# Fitting a helical minibinder to an HPt domain

A phenylalanine sits on a helix of this target, an HPt domain-containing protein from Cytophagales, where both helices of a 63-residue minibinder meet it. All structures and changes in binding here come from computation, not measurement.

Target: MFSSTQPILSINTTDISSLVGVVFEFFANPNENNLSLIKKNTQKVSEMNESVEKLKNWAWQYADLEYAKKQFQKTQEVEKVVETTYNSLGVLMKSNISEPIHDFLQSFEKLLKNLQSYRSILENDLKNEEIQKELKTLTKRKFNIA

Starting binder: MSLEEQVAQAFERSARAIERYQRSVNRGASPERIERDQAAAKRAGKEAGRLFQEFVREVERQQ

Structure prediction before any mutation:
Amino acid sequence: MFSSTQPILSINTTDISSLVGVVFEFFANPNENNLSLIKKNTQKVSEMNESVEKLKNWAWQYADLEYAKKQFQKTQEVEKVVETTYNSLGVLMKSNISEPIHDFLQSFEKLLKNLQSYRSILENDLKNEEIQKELKTLTKRKFNIA
Amino acid sequence: MSLEEQVAQAFERSARAIERYQRSVNRGASPERIERDQAAAKRAGKEAGRLFQEFVREVERQQ
Repeated sequence: MFSSTQPILSINTTDISSLVGVVFEFFANPNENNLSLIKKNTQKVSEMNESVEKLKNWAWQYADLEYAKKQFQKTQEVEKVVETTYNSLGVLMKSNISEPIHDFLQSFEKLLKNLQSYRSILENDLKNEEIQKELKTLTKRKFNIA
Repeated sequence: MSLEEQVAQAFERSARAIERYQRSVNRGASPERIERDQAAAKRAGKEAGRLFQEFVREVERQQ
């Protein structure tokens, strides 16, 4: 089912830094409360991923290029922050293989890949728009050479 | 050095401090040594978190 309203990207880059912070608390004090916070934050990252998926589906279904362009700067900000998060967490977690920690890192990997996929969609649409503008220019010249 | 590189280095320092703390616990080191290693890990993690927040704010400002 498709909504008639434009989806809003529900990712706050400041919130991402808060989600990551619990990992430091867990390693300094591994207890059930801190483990639960890691699991909760993994779910929050999954919800961010769902927001990106909705935005991708809107752009694809409606070919709403103007709305997609308006969202592009925000998704680039989010992608940069998520990429840095994934790389930095990978360094931190290299020797720790517990399931909840692995799931947390993997949630950022999935989000990053989905953001990269969205960027690829927009880049392809932008390239097609430039080609269409070029074709219109050539058609206009033919009619004006009369 | 870029802020992004500072973040990466801070996360590396935090990783090393965490490993030192974990090793002291696993080896059954003295309570004083374990406490010292835990405090160092907490300090390193706090610094990494601070730099990461600064990096996020800088990305938001540039965009």

That phenylalanine is target F24, initially touched by binder F11 and S14 on helix 1 and A48 on helix 2. Each mutant is built on the incumbent, the best design up to that point, and compared with it.

## 1. E19H/V56L

The binder bearing E19H/V56L is predicted to engage the target far less tightly than the starting design. Binder E19 was hydrogen-bonding to target S95, while V56 lay against target T13 and V81. The mutant cannot be placed reliably, so either swap could be responsible.

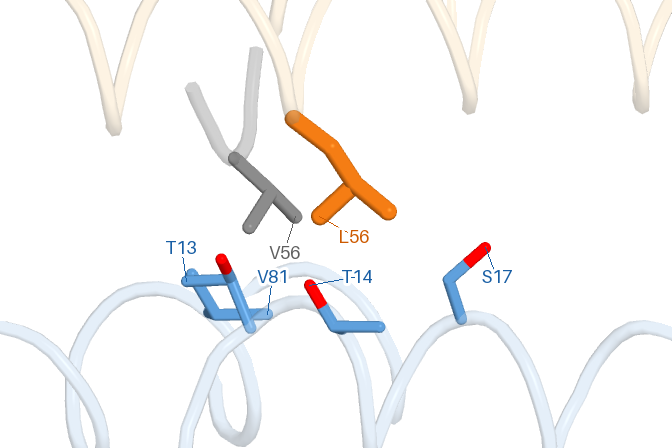
V56L near target T13, S17 and V81, with the old side chain gray, the new one orange and target residues blue. Only one of the repeated predictions is pictured each time, with dashes for its possible hydrogen bonds; the discussion ignores those that don't recur across predictions.

## 2. V59T/Q63I

The V59T/Q63I variant should roughly keep the incumbent's affinity. On helix 2, T59 retains target V81 and trades E77 for K80; threonine's valine-like shape may explain the tolerance. Terminal I63 keeps target E77 and adds a backbone hydrogen bond to Q73, while binder E60 loses its bond to target T14. The incumbent stays.

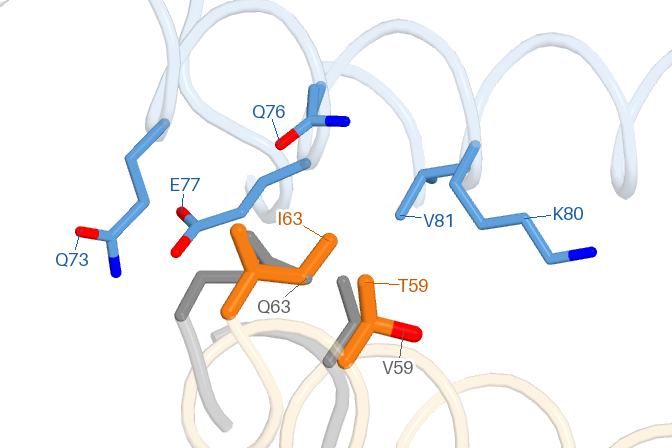
V59T/Q63I beside target Q73, E77, K80 and V81.

## 3. Q38E/F52E/E60D

Under Q38E/F52E/E60D, predicted affinity goes down sharply, and no dependable pose emerges. Binder F52 covered target S17, V20 and T85, a patch where burying a carboxylate is probably costly. But Q38 and E60 both made hydrogen bonds to the target, so their replacement may matter too.

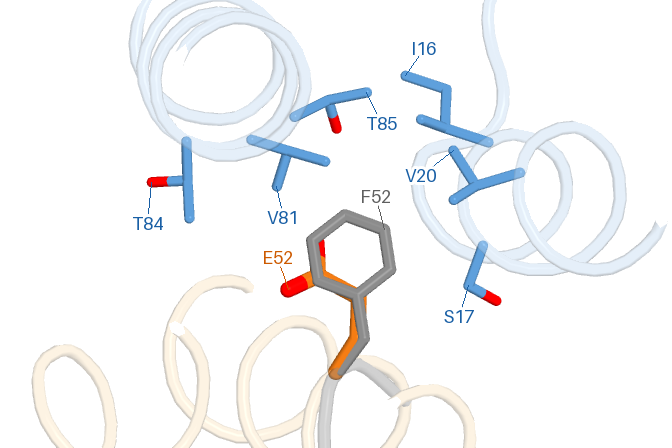
F52E laid onto the earlier pose, near target S17, V20 and T85.

## 4. S14D/G49R

The binder is altered by S14D/G49R, and its modelled grip tightens. Glycine 49 on helix 2 only grazed target F24; arginine lies against that ring and forms a salt bridge with target E25. Binder position 14 shifts from target F24 to L92. Arginine's long stem and charged tip plausibly drive the gain, though neither swap is tested alone. This becomes the incumbent.

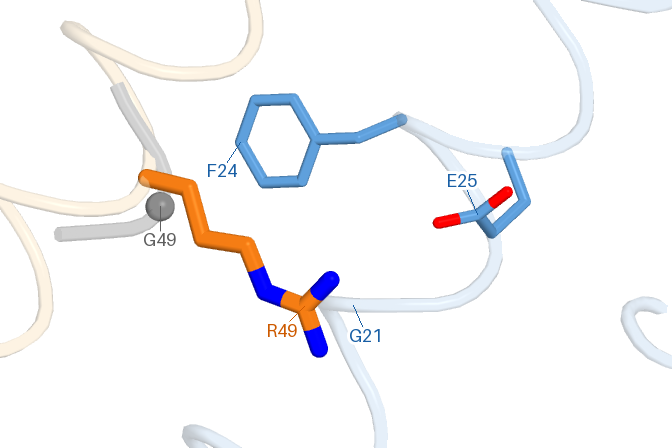
G49R with target G21, F24 and E25.

## 5. R49M/F55Y/V59I

With R49M/F55Y/V59I, the binder is expected to engage far less tightly. M49 keeps target F24 but cannot pair with E25. Further along helix 2, Y55 and I59 lose steady contact with the target's E77, K80, V81 and T84 patch, which may have little room for extra bulk.

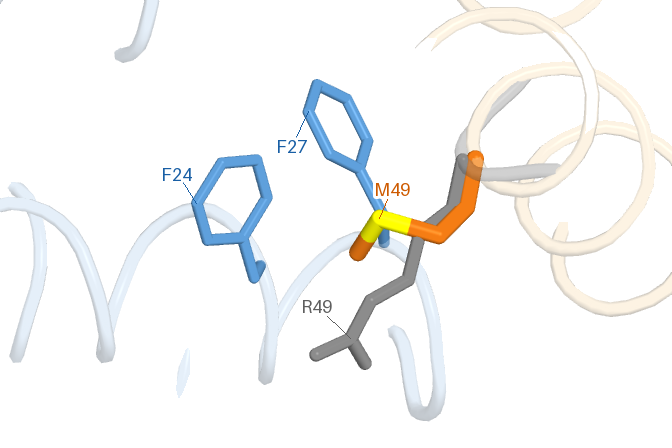
R49M near target F24 and F27, with the old binder laid onto the new pose.

## 6. A8E/I18F

The A8E/I18F variant is predicted to hold about the same affinity. On helix 1, E8 only brushes target N87, S88 and V91, which alanine did not steadily reach. F18 keeps target F27 and exchanges L92 for P30, apparently an even trade. Neither swap is kept here.

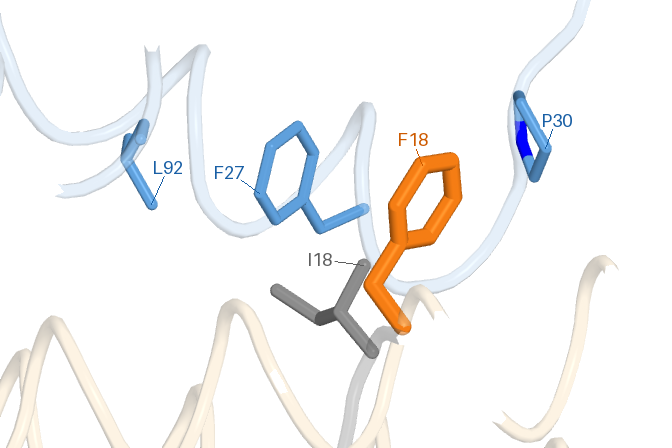
I18F among target F27, P30 and L92.

## 7. I18F/E19L/V56L

Under I18F/E19L/V56L, computed affinity drops steeply. F18 reaches target F26, F27 and P30. L19 gives up the hydrogen bond to target S95 and touches I97, while L56 moves from target T13 to S17. Helix 1 also loses contacts with target V91 and L92. Since mutant 6 tolerated F18, suspicion falls on positions 19 and 56, as in mutant 1.

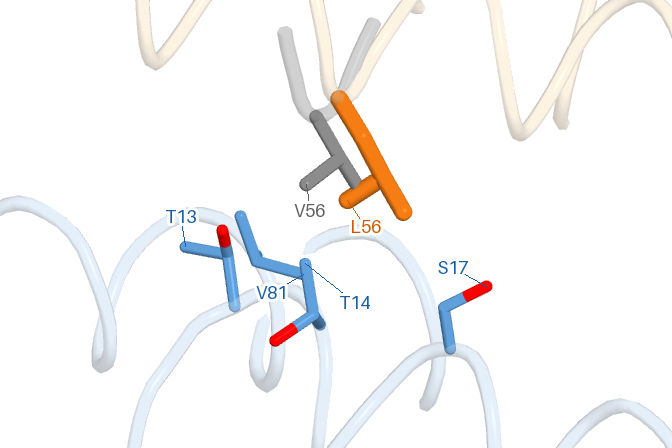
V56L near target T13, T14, S17 and V81.

## 8. I18F/Q22R/V59I

I18F/Q22R/V59I greatly loosens the predicted grip, leaving the binding mode uncertain. Binder Q22 only skimmed target F27, whereas V59 rested on target E77 and V81. V59I also appeared in mutant 5, making it a suspect, but the contacts cannot settle the cause.

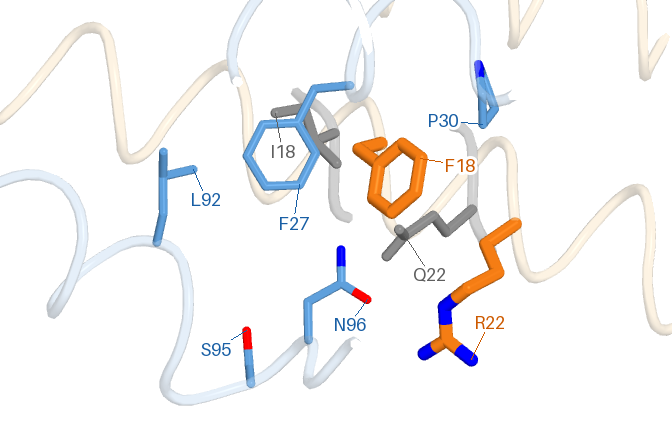
I18F/Q22R near target F27, P30, L92 and S95.

## 9. E19F/Q38H/A48G

The binder carrying E19F/Q38H/A48G is modelled as binding much less tightly, without a trustworthy pose. Phenylalanine cannot reproduce E19's hydrogen bond to target S95, and histidine may miss Q38's bonds to target A28 and N29. Glycine removes the methyl that touched target F24 and tends to weaken helices.

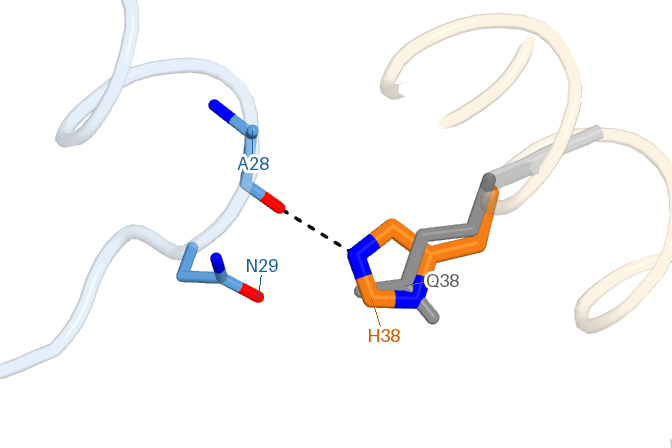
Q38H beside target A28 and N29.

## 10. V7L/A15R/F52M

The V7L/A15R/F52M variant is expected to lose much of its affinity, and its placement is unresolved. Binder A15 sat against target V91 and L92, a greasy spot that probably suits arginine poorly. M52 also removes the ring over target V20, and L7 enlarges a residue that lightly met target T84 and S88.

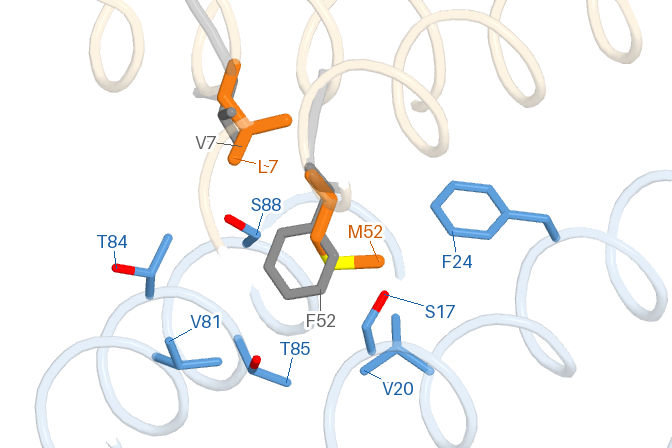
F52M/V7L laid onto the earlier pose, near target V20, T84, T85 and S88.

## 11. D14M/I18F/F52Y

Under D14M/I18F/F52Y, predicted affinity goes up. M14 offers a flexible nonpolar chain to target F24 and F27, where aspartate touched L92. F18 meets target F26, F27 and P30. Y52 retains the old ring's contacts, adds target F24 and hydrogen-bonds to T85. Better coverage of the aromatic patch and the new bond seem to outweigh binder Q38's lost bond to target A28. All three swaps join the incumbent.

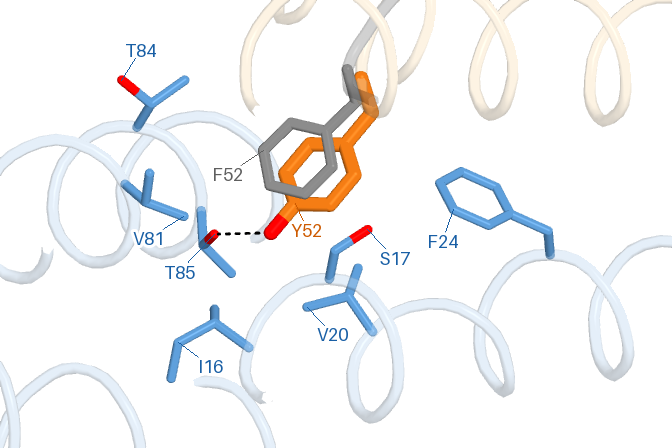
F52Y with target S17, V20, F24 and T85.

## 12. Y21L/Q22V/Y52K

The binder takes Y21L/Q22V/Y52K, and its computed grip weakens drastically, with no credible pose. Binder Y21 touched target P30, and Q22 had no steady partner. Lysine at 52 is the likeliest problem, since it replaces a ring with a charge beside target V20 and F24.

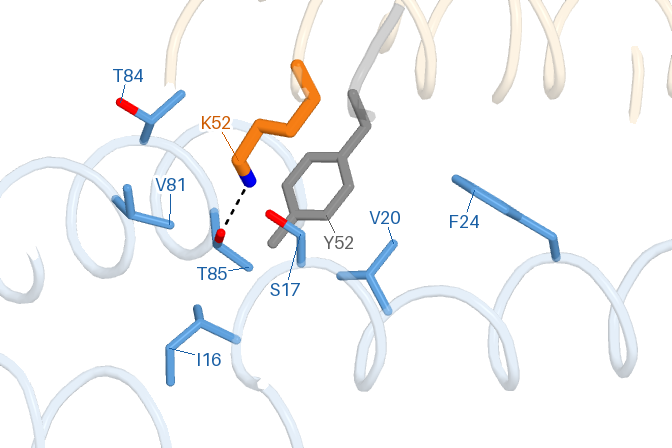
Y52K near target S17, V20, F24 and T85.

## 13. Y21P/K42R/Q63Y

The binder bearing Y21P/K42R/Q63Y should engage about as tightly as the incumbent, which stays. P21 and R42 lose touch with target P30 and A28, respectively. Y63 lies along target Q76 and E77 but drops glutamine's hydrogen bond. These edge contacts appear negotiable, although they do not explain why a helix tolerates proline.

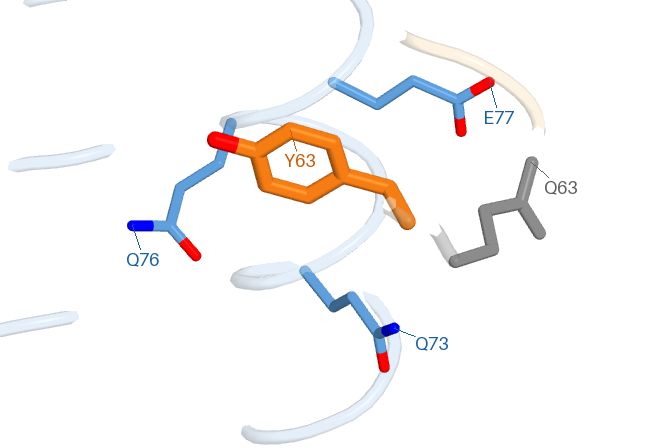
Q63Y beside target Q73, Q76 and E77.

## 14. A15V/Q38V/K42T

The A15V/Q38V/K42T variant is predicted to lose affinity. V15 gains firmer contact with target F27, V91 and L92, but V38 and T42 no longer reach the target around A28. All three are beta-branched and less helix-friendly than the residues they replace, which may add to the cost.

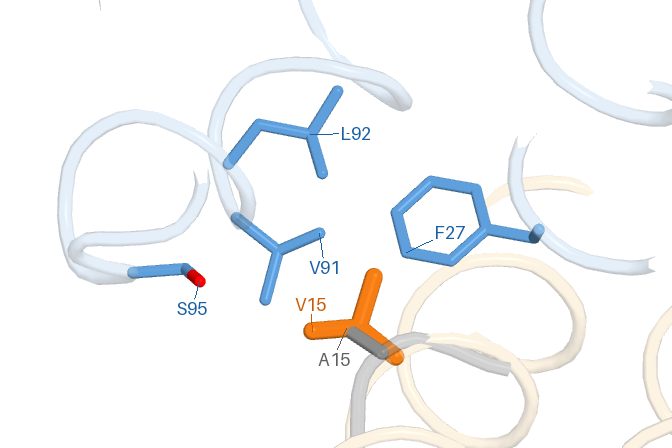
A15V among target F27, V91, L92 and S95.

## 15. A8E/K42R/Q53K

Under A8E/K42R/Q53K, modelled affinity rises. E8 settles against target N87 and S88. R42 keeps lysine's contact with target A28 and adds a hydrogen bond to its backbone, while K53, like glutamine, only grazes target S17. A8E and K42R each appeared in neutral mutants, so the benefit may depend on context or on K53. This is the new incumbent.

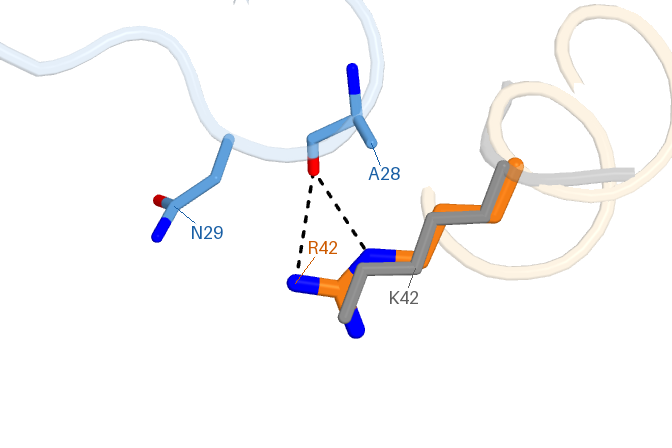
K42R with target A28 and N29.

## 16. F11R/V59G

F11R/V59G severely loosens the expected grip, and the complex cannot be modelled with confidence. Binder F11 filled the space between target F24, S88 and L92, while V59 covered target E77, K80 and V81. Putting a charge in the first site and emptying the second probably both hurt.

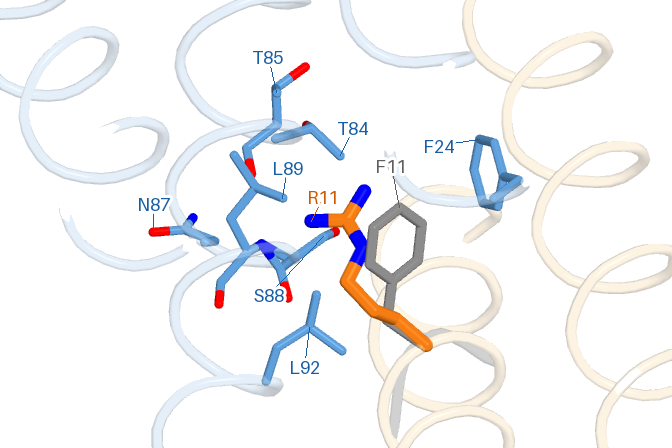
F11R laid onto the earlier pose, near target F24, S88 and L92.

## 17. E4M/F55M

With E4M/F55M, the binder is predicted to engage less tightly. M4, early in helix 1, forfeits the salt bridge to target K80. M55 retains target T84 but loses K80 and V81, suggesting that methionine covers this patch less well than a phenyl ring.

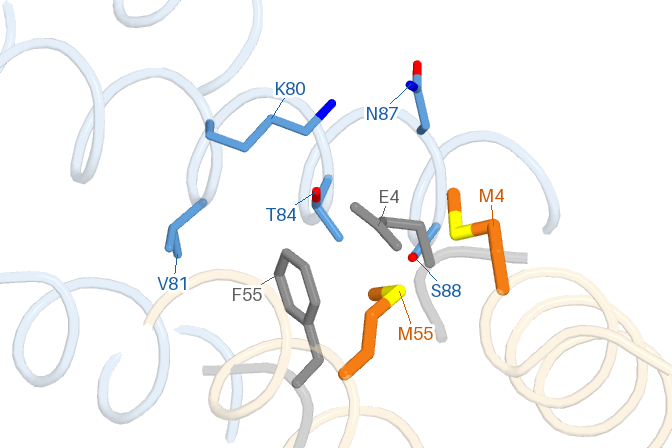
F55M/E4M near target K80, V81, T84 and S88.

## 18. R49M/E60Q

The R49M/E60Q variant loses affinity in the model. M49 touches target G21 and F24, but the E25 salt bridge disappears again. Q60 keeps a hydrogen bond to target T13 and loses T14, and binder R42 lets go of target A28. Nonpolar contact apparently does not repay these polar losses.

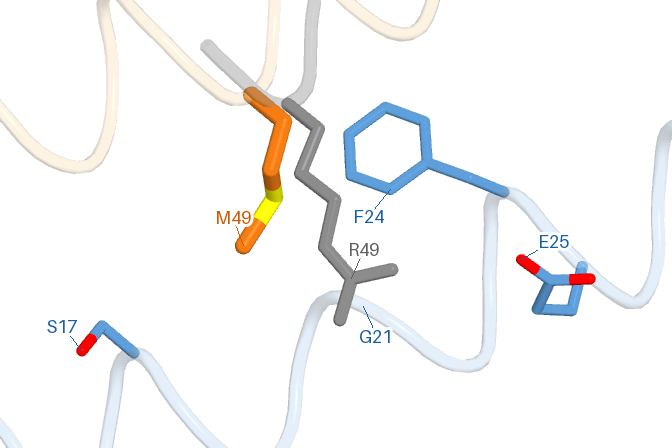
R49M beside target G21, F24 and E25.

## 19. V7T/F55W

Under V7T/F55W, predicted affinity falls heavily. T7 only brushes target S88. W55 touches T84 alone, losing target K80 and V81, and binder E4's salt bridge to K80 breaks. Together with the tyrosine and methionine mutants, this suggests a close fit for phenylalanine.

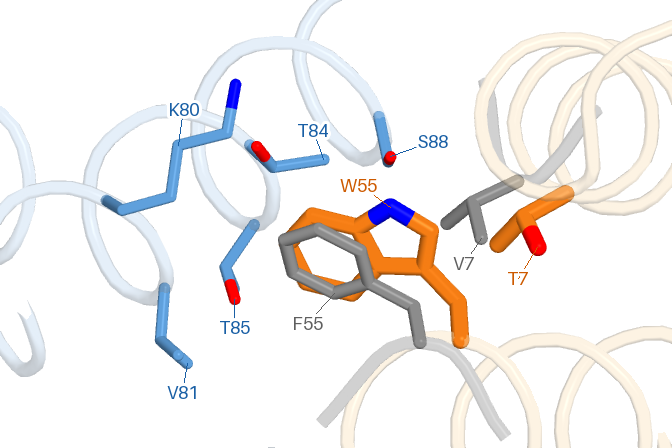
F55W/V7T near target K80, V81, T84 and S88.

## What this target wants

The best design overall is mutant 15, predicted to bind far better than the start through a confidently modelled interface. It carries A8E/S14M/I18F/K42R/G49R/F52Y/Q53K.

Final binder: MSLEEQVEQAFERMARAFERYQRSVNRGASPERIERDQAAARRAGKEARRLYKEFVREVERQQ

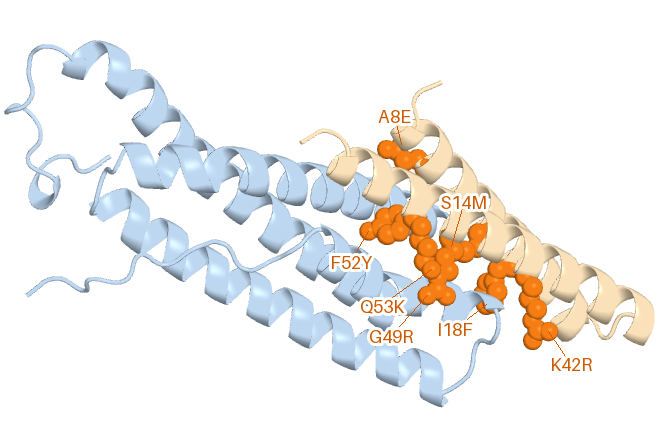
The final complex, with the target pale blue, the binder pale orange and side chains that differ from the start as orange spheres.

The predictions favor nonpolar cover over target F24, F27 and L92, supplied by binder F11, M14, F18 and A48. Position 52 suits an aromatic ring over target V20, with tyrosine also bonding to T85. Around target V81, they favor F55, V56 and a valine-sized residue at 59.

At the rim, the favored binder-to-target pairs are E4 with K80, E19 with S95, R42 with the A28 backbone, R49 with E25, and E60 with T13 and T14. Binder positions 21 and 63 look more forgiving.

The predictions argue against charges at binder positions 11, 15 and 52, replacing F55, enlarging 56 or 59, and giving up the rim's salt bridges or E19. Every swap was tested with others, so these preferences remain inferences.